A minibinder against a Ruminiclostridium single-stranded DNA-binding protein

The target, a single-stranded DNA-binding protein from Ruminiclostridium: MIIMSGRLARDCEVREGVSDKGRPYAVLNNCVFVNNKELGQDVPMNITAWGENARFIQENFQKGDSIQLVAQETPHDRKVGDKKFTECVFTVRKVLDWDMYINTVKFLGNTLSRLENSYTERAQETQNENQDNQNSDMNRDADNSYYPEPEEEEI

The starting binder, a helical design of 66 residues: DFLDFIEEILKEVAKNFINKKFRKLILKEIKEVVKRIGKHNKEIYEKGMKIVEKAEKKWEEEWKKQ

Predicted starting complex, target first:
Amino acid sequence: MIIMSGRLARDCEVREGVSDKGRPYAVLNNCVFVNNKELGQDVPMNITAWGENARFIQENFQKGDSIQLVAQETPHDRKVGDKKFTECVFTVRKVLDWDMYINTVKFLGNTLSRLENSYTERAQETQNENQDNQNSDMNRDADNSYYPEPEEEEI
Amino acid sequence: DFLDFIEEILKEVAKNFINKKFRKLILKEIKEVVKRIGKHNKEIYEKGMKIVEKAEKKWEEEWKKQ
């Protein structure tokens, strides 16, 4: 399983139908150009997305758009003459652009709560210090030692 | 501190090559955060919105070249 970051090579089209077992399906086949700095060029990587991933890509992306994916390397045998070759198609498991958006929103919400509390406390401390007398510069608890916590990665 | 936080998030969004649709959604959320914090301090509101608008303008220019 790999992380893929690149640009979509074609317009995002979903093909729909009904399987032999009577189940509806949706599939998207496309290609992502990934920059390879060792070769000095973009390398095409074939992708396949199914169901909700296929529809999500169609609805939110177009040719030339940047996309970030988690994909499963899916071996596929192909015959050329007498010889059998294995090629790889990457099955989309996750569209990371969405997860990055959701995680960013969660992080903003957590930080907002912390910052609002901090500003309220500082305003009260400043009033108290002015009443006591003058002086002092602030305590320095200027620290950034708290971390965003990852437990809010899911909703 | 809050203003630096907003700049860092905007840099991370641009760095991670997030699709323009999701960048716009994130900008909308950041504007709401700036408004909420700005209730407590007008200067922070004004400076925060300038930072967000600068990033939005830069990204709009990048998108016009696609």

The site had two parts. One was the target's helical stretch from Asp97 to Tyr119, exposing aromatic and aliphatic side chains. The other was a neighbouring, more polar patch that included Asn60, Phe61 and the strand residues Asp65, Ser66 and Gln68. The binder presented its first two helices and their connecting loop.

All structures and binding effects here were computed, not measured, and may be mistaken. Each round made one substitution in the reference, meaning the best design up to that point.

1. Ile30→Lys replaced a residue of the binder's second helix that packed against target Leu108. Relative to the starting design, predicted binding deteriorated sharply. No reliable pose emerged, probably because a charged amine was poorly accommodated against leucine.

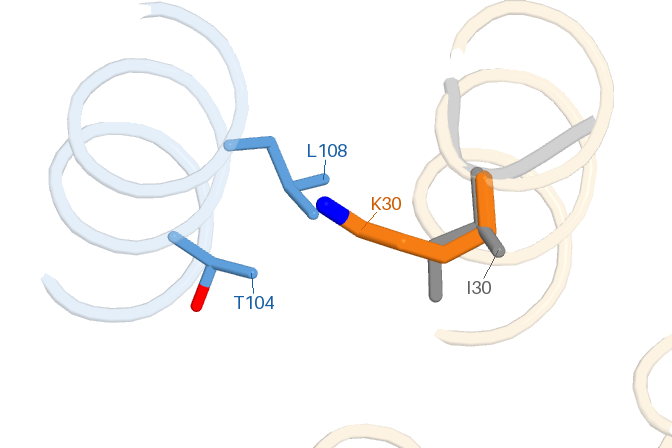
Ile30→Lys overlaid on the reference pose near Thr104 and Leu108, with the old side chain gray, the new one orange and target residues blue. These views use one predicted model apiece and draw its polar contacts as dashes; only those that persist from model to model count as bonds in the text.

2. Asn19→His altered a loop residue that touched target Phe61 and hydrogen-bonded to Asp65. With histidine in place, predicted binding fell. The complex could not be modelled with confidence; the larger ring may have been unable to reproduce the amide's bonding geometry.

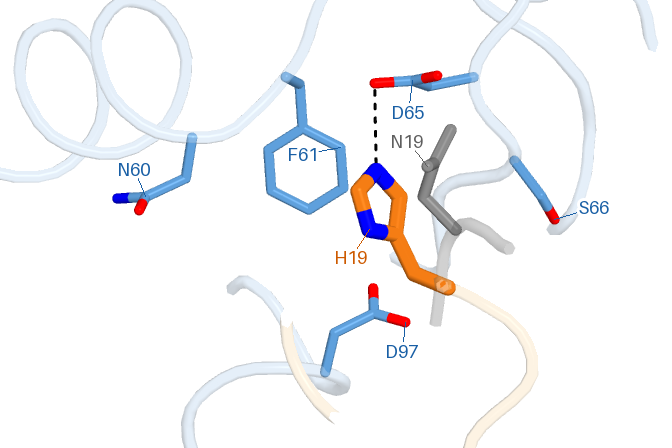
Asn19→His beside target Phe61, Asp65 and Ser66.

3. Asn16→Arg changed a first-helix residue that lay against target Met100. The prediction was greatly enhanced binding, and this design became the reference. Arg16 hydrogen-bonded through its backbone to target Gln68, while binder Ile30 lost contact with Leu108. Since a backbone bond did not require arginine, these contacts left the gain largely unexplained.

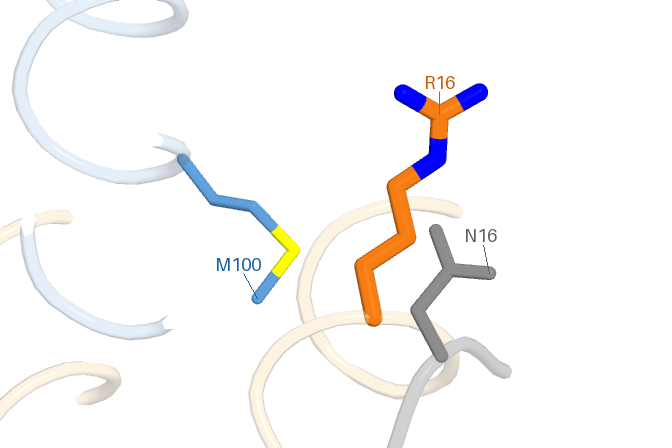
Asn16→Arg near target Met100, with the old binder overlaid on the new pose.

4. Arg36→Tyr replaced a second-helix residue that, in the new reference, packed on target Leu112 and formed a salt bridge with Glu116. The substitution made the binder a much poorer partner in the model. The pose shifted, although tyrosine touched both residues and hydrogen-bonded to Glu116. A neutral hydroxyl apparently could not replace the charge pairing.

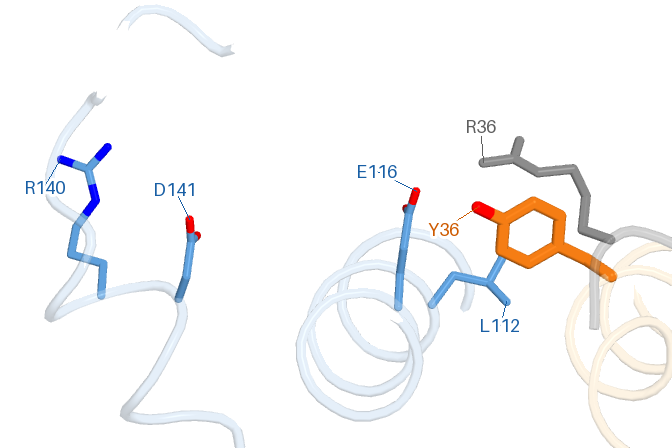
Arg36→Tyr beside target Leu112 and Glu116.

5. Leu25→Met changed a second-helix residue resting on target Tyr101. Relative to the reference, predicted binding improved, and Met25 was carried forward with Arg16. Methionine kept the Tyr101 contact, and binder Ile30 regained Leu108. The flexible, sulfur-containing chain may have fitted the aromatic ring better than branched leucine did.

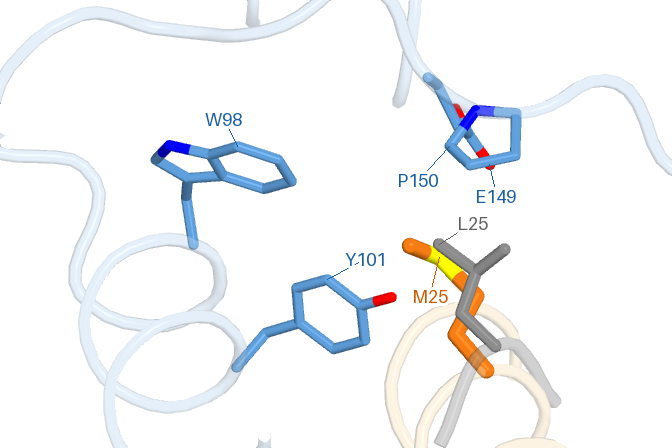
Leu25→Met near target Trp98 and Tyr101.

6. His40→Tyr altered a residue late in the second helix that touched target Tyr119. With tyrosine in place, computed binding stayed about level, and the reference stood. The new ring reached Glu116 as well as Tyr119, but extra contact at this end of the interface seemed to add little.

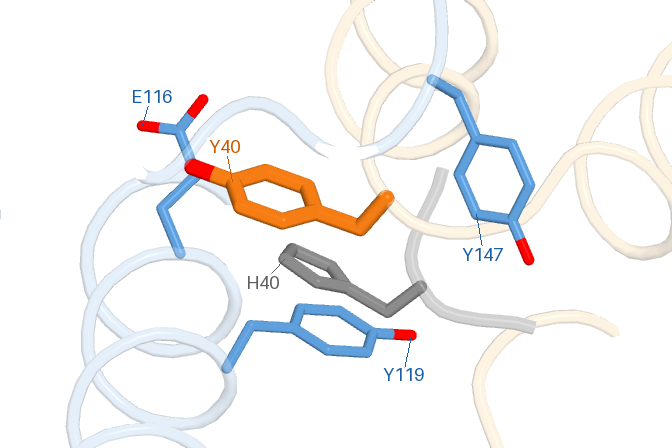
His40→Tyr beside target Glu116 and Tyr119.

7. Phe5→Met replaced a first-helix ring that packed against target Phe107, Leu108 and Thr111. The prediction was greatly reduced binding. Methionine retained Phe107 and Thr111 but lost Leu108, suggesting that this broad patch needed the width of a ring as well as hydrophobicity.

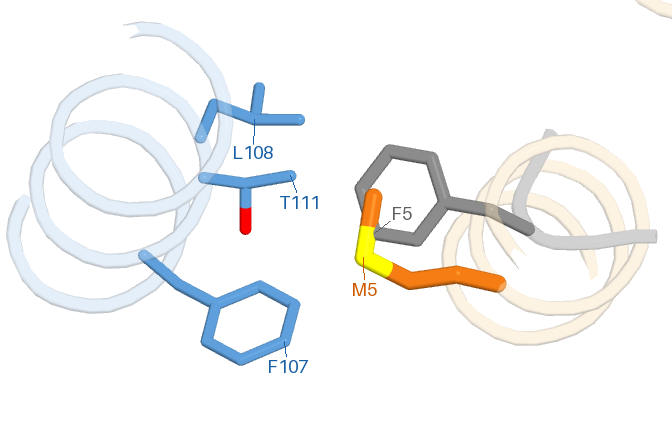
Phe5→Met against target Phe107, Leu108 and Thr111.

8. Phe17→Glu changed a loop residue that packed on target Met100 and Tyr101. The modelled binder bound about as well as before, and the substitution was not kept. The pose shifted, and the backbone bond to Gln68 passed from Arg16 to Glu17. Binder Glu12 and Val13 met Met100 and Ile9 met Thr104, while Phe5 lost Leu108 and Thr111. The rearrangement may have compensated for the missing ring.

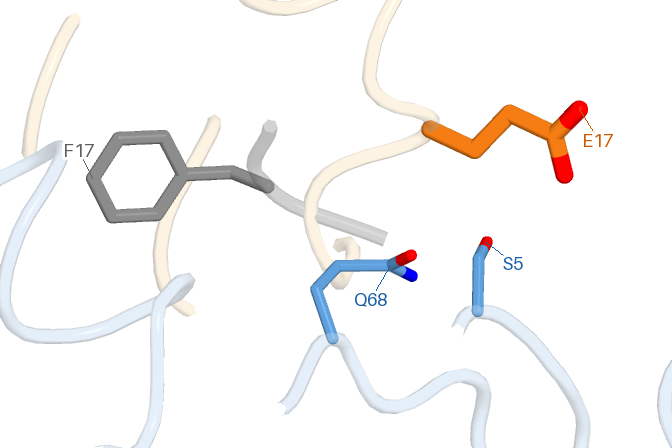
Phe17→Glu near target Ser5 and Gln68, with the old binder overlaid on the new pose.

9. Arg16→Asn restored the original residue where arginine's backbone bonded to target Gln68. Relative to the reference, predicted binding deteriorated greatly. Asparagine made the same bond, so the bond alone could not account for arginine's advantage. Length or positive charge might have mattered, but the contacts did not show how.

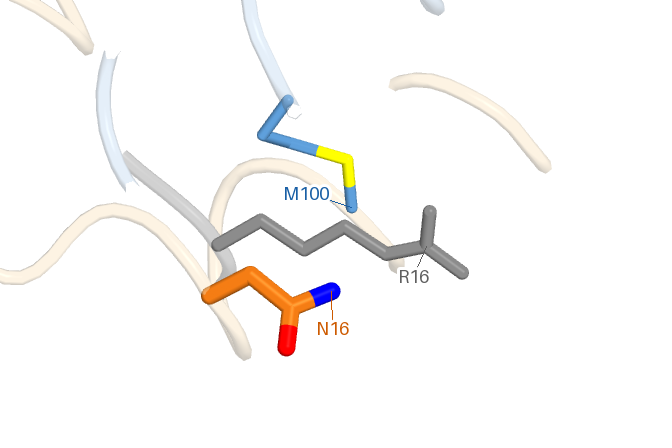
Arg16→Asn near target Met100.

10. Phe17→Met returned to the loop ring that lay on target Met100 and Tyr101. With methionine in place, predicted binding fell steeply. No dependable pose was found. Methionine perhaps neither reproduced the ring's packing nor encouraged the alternative arrangement seen with glutamate.

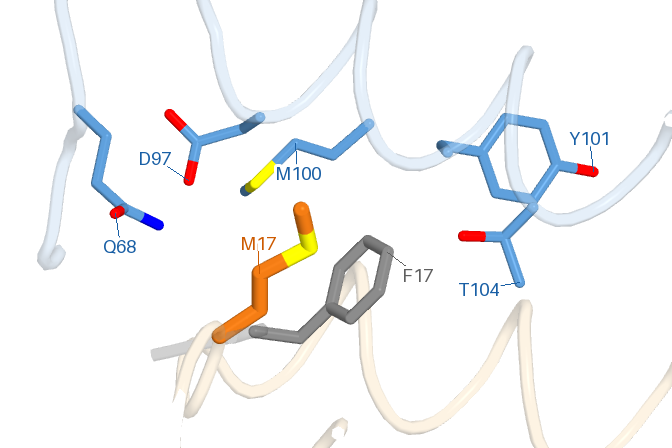
Phe17→Met overlaid on the reference pose near target Met100 and Tyr101.

11. Ile26→Thr altered a second-helix residue packed against target Tyr101 and Thr104. Binding was predicted to be much reduced. The binder's placement became uncertain. Threonine preserved the branching but was smaller and polar, and probably covered this surface poorly.

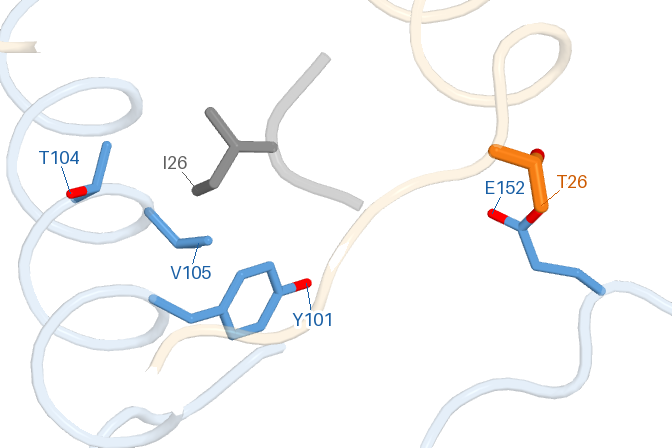
Ile26→Thr overlaid on the reference pose near target Tyr101 and Thr104.

12. Ile44→Val shortened a third-helix residue that only grazed target Tyr119. The substitution made no appreciable difference to predicted binding and was left behind. Valine had no persistent target contact, and binder Ile30 lost Leu108. Position 44 appeared too peripheral for one carbon to matter.

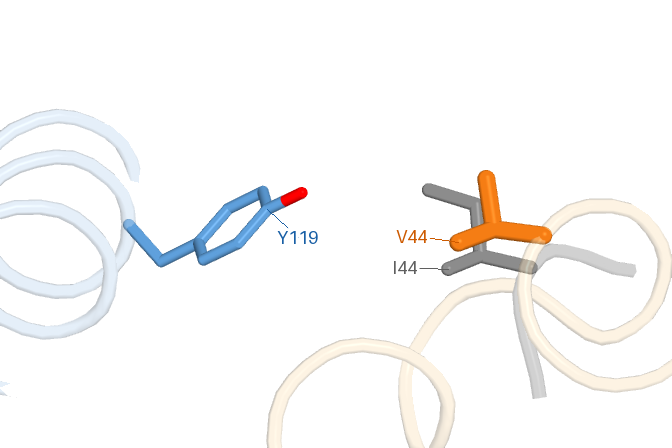
Ile44→Val near target Tyr119.

13. Arg36→Trp replaced the side chain that lay on target Leu112 and paired with Glu116. Against the reference, computed binding deteriorated markedly. No pose was well supported. As with tyrosine, aromatic bulk seemed a poor exchange for a flexible chain ending in a positive charge.

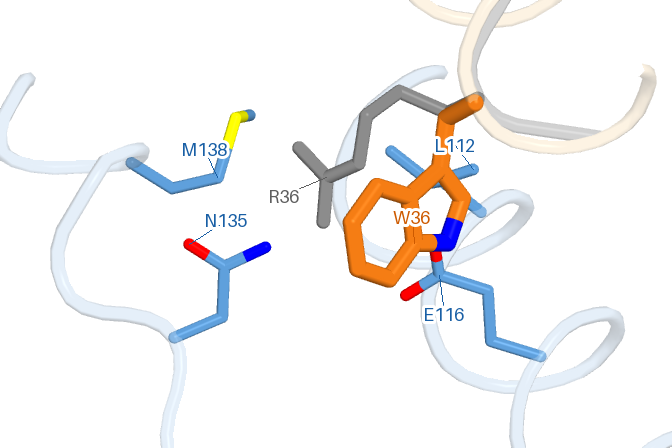
Arg36→Trp overlaid on the reference pose near target Leu112 and Glu116.

14. Lys28→Tyr changed a second-helix residue with no lasting target contact. With tyrosine in place, predicted binding held roughly level, and lysine was retained. Tyrosine also made no lasting contact, although binder Phe22 picked up target Asn60. The position probably lay outside the binding face.

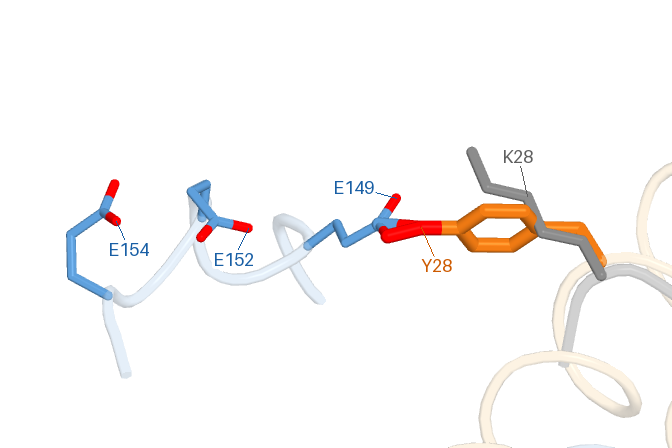
Lys28→Tyr with target Glu149, Glu152 and Glu154.

15. Phe17→His put a different ring at the loop position facing target Met100 and Tyr101. The prediction was a large reduction in binding. The model did not settle on a pose. A smaller, polar ring presumably packed less well, and why only glutamate found a compensating arrangement remained unclear.

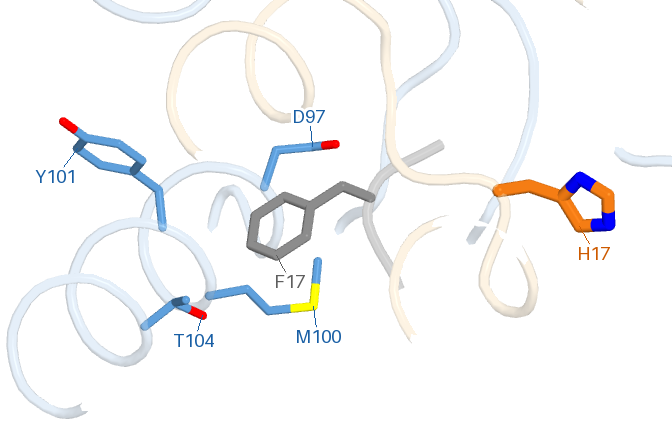
Phe17→His overlaid on the reference pose near target Met100 and Tyr101.

16. Ile18→Tyr enlarged a loop residue that packed against target Ser66 and Gln68. The substitution was predicted to make the binder bind far worse. No trustworthy complex was obtained; the long, rigid side chain may have crowded the target's strand.

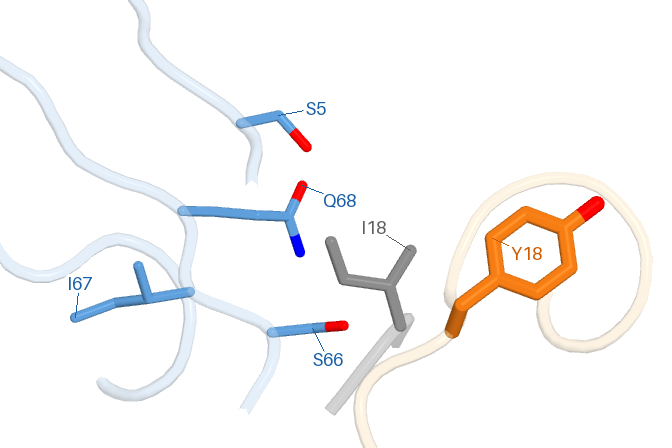
Ile18→Tyr overlaid on the reference pose near target Ser66 and Gln68.

17. Lys21→Gln altered a residue early in the second helix that hydrogen-bonded to target Asn60. Relative to the reference, predicted binding deteriorated severely. The pose was left in doubt. Glutamine could also donate hydrogen bonds, so lysine's reach, or its charge near target Glu59, may have been the missing feature.

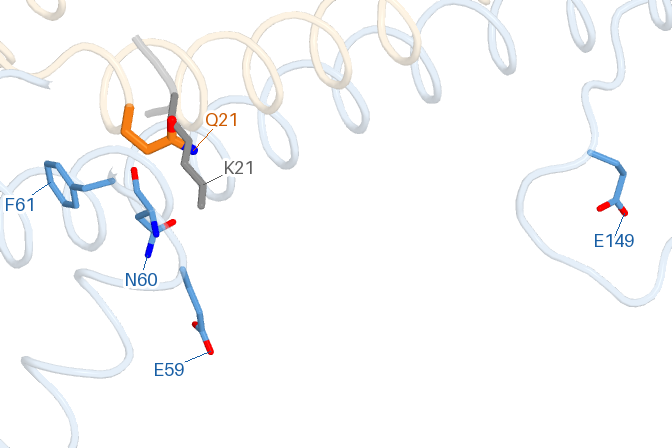
Lys21→Gln near target Glu59, Asn60 and Phe61.

18. Ile26→Arg replaced the isoleucine packed on target Tyr101 and Thr104. With arginine in place, computed binding dropped substantially. No convincing pose resulted. Taken with threonine, this suggested that the position needed a nonpolar side chain of about isoleucine's size.

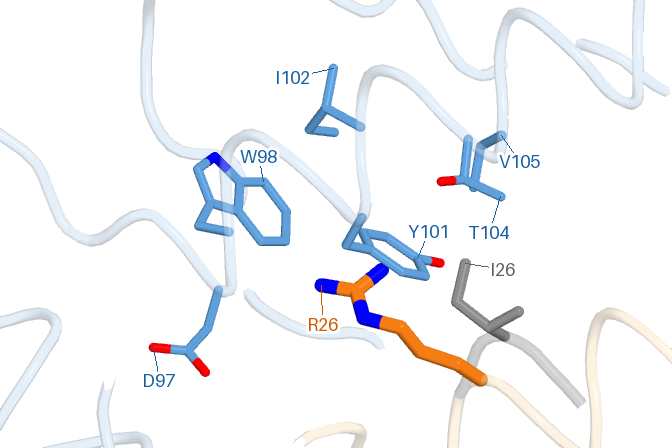
Ile26→Arg overlaid on the reference pose near target Tyr101, Thr104 and Val105.

The best design overall was Asn16→Arg/Leu25→Met, from round 5. It had a confidently modelled interface and was predicted to bind far better than the starting binder.

Its sequence: DFLDFIEEILKEVAKRFINKKFRKMILKEIKEVVKRIGKHNKEIYEKGMKIVEKAEKKWEEEWKKQ

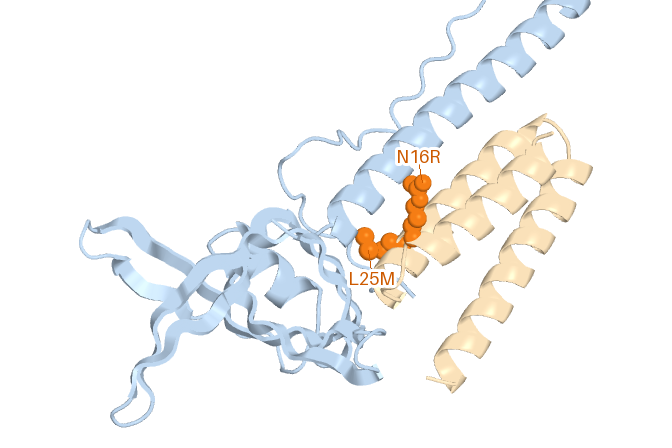
The whole final complex, with the target pale blue, the binder pale orange and the side chains that differ from the start as orange spheres.

The predictions favored a binder that covered the target's helical face with well-fitted nonpolar side chains. These were phenylalanine at 5 against Phe107, Leu108 and Thr111, methionine rather than leucine at 25 against Tyr101, and isoleucine at 26 and 30 against Tyr101, Thr104 and Leu108. Phenylalanine suited position 17 over Met100 and Tyr101, with glutamate matching it only in a shifted pose. Binder Phe2, Ile9, Phe22 and Ile37 added hydrophobic contacts but were never varied.

Around that core, the predictions favored long, positively charged side chains: Arg36 paired with target Glu116, Lys21 bonded to Asn60, and Arg16, whose large benefit remained unexplained. In the loop they preferred Ile18 and Asn19, which met target Ser66 in the final model, to the rings tried there. They disfavored polar or charged residues at 26 and 30, methionine at 5 or 17, histidine at 17, and neutral replacements at 16, 21 and 36. The substitutions tried at peripheral positions 28, 40 and 44 made little predicted difference.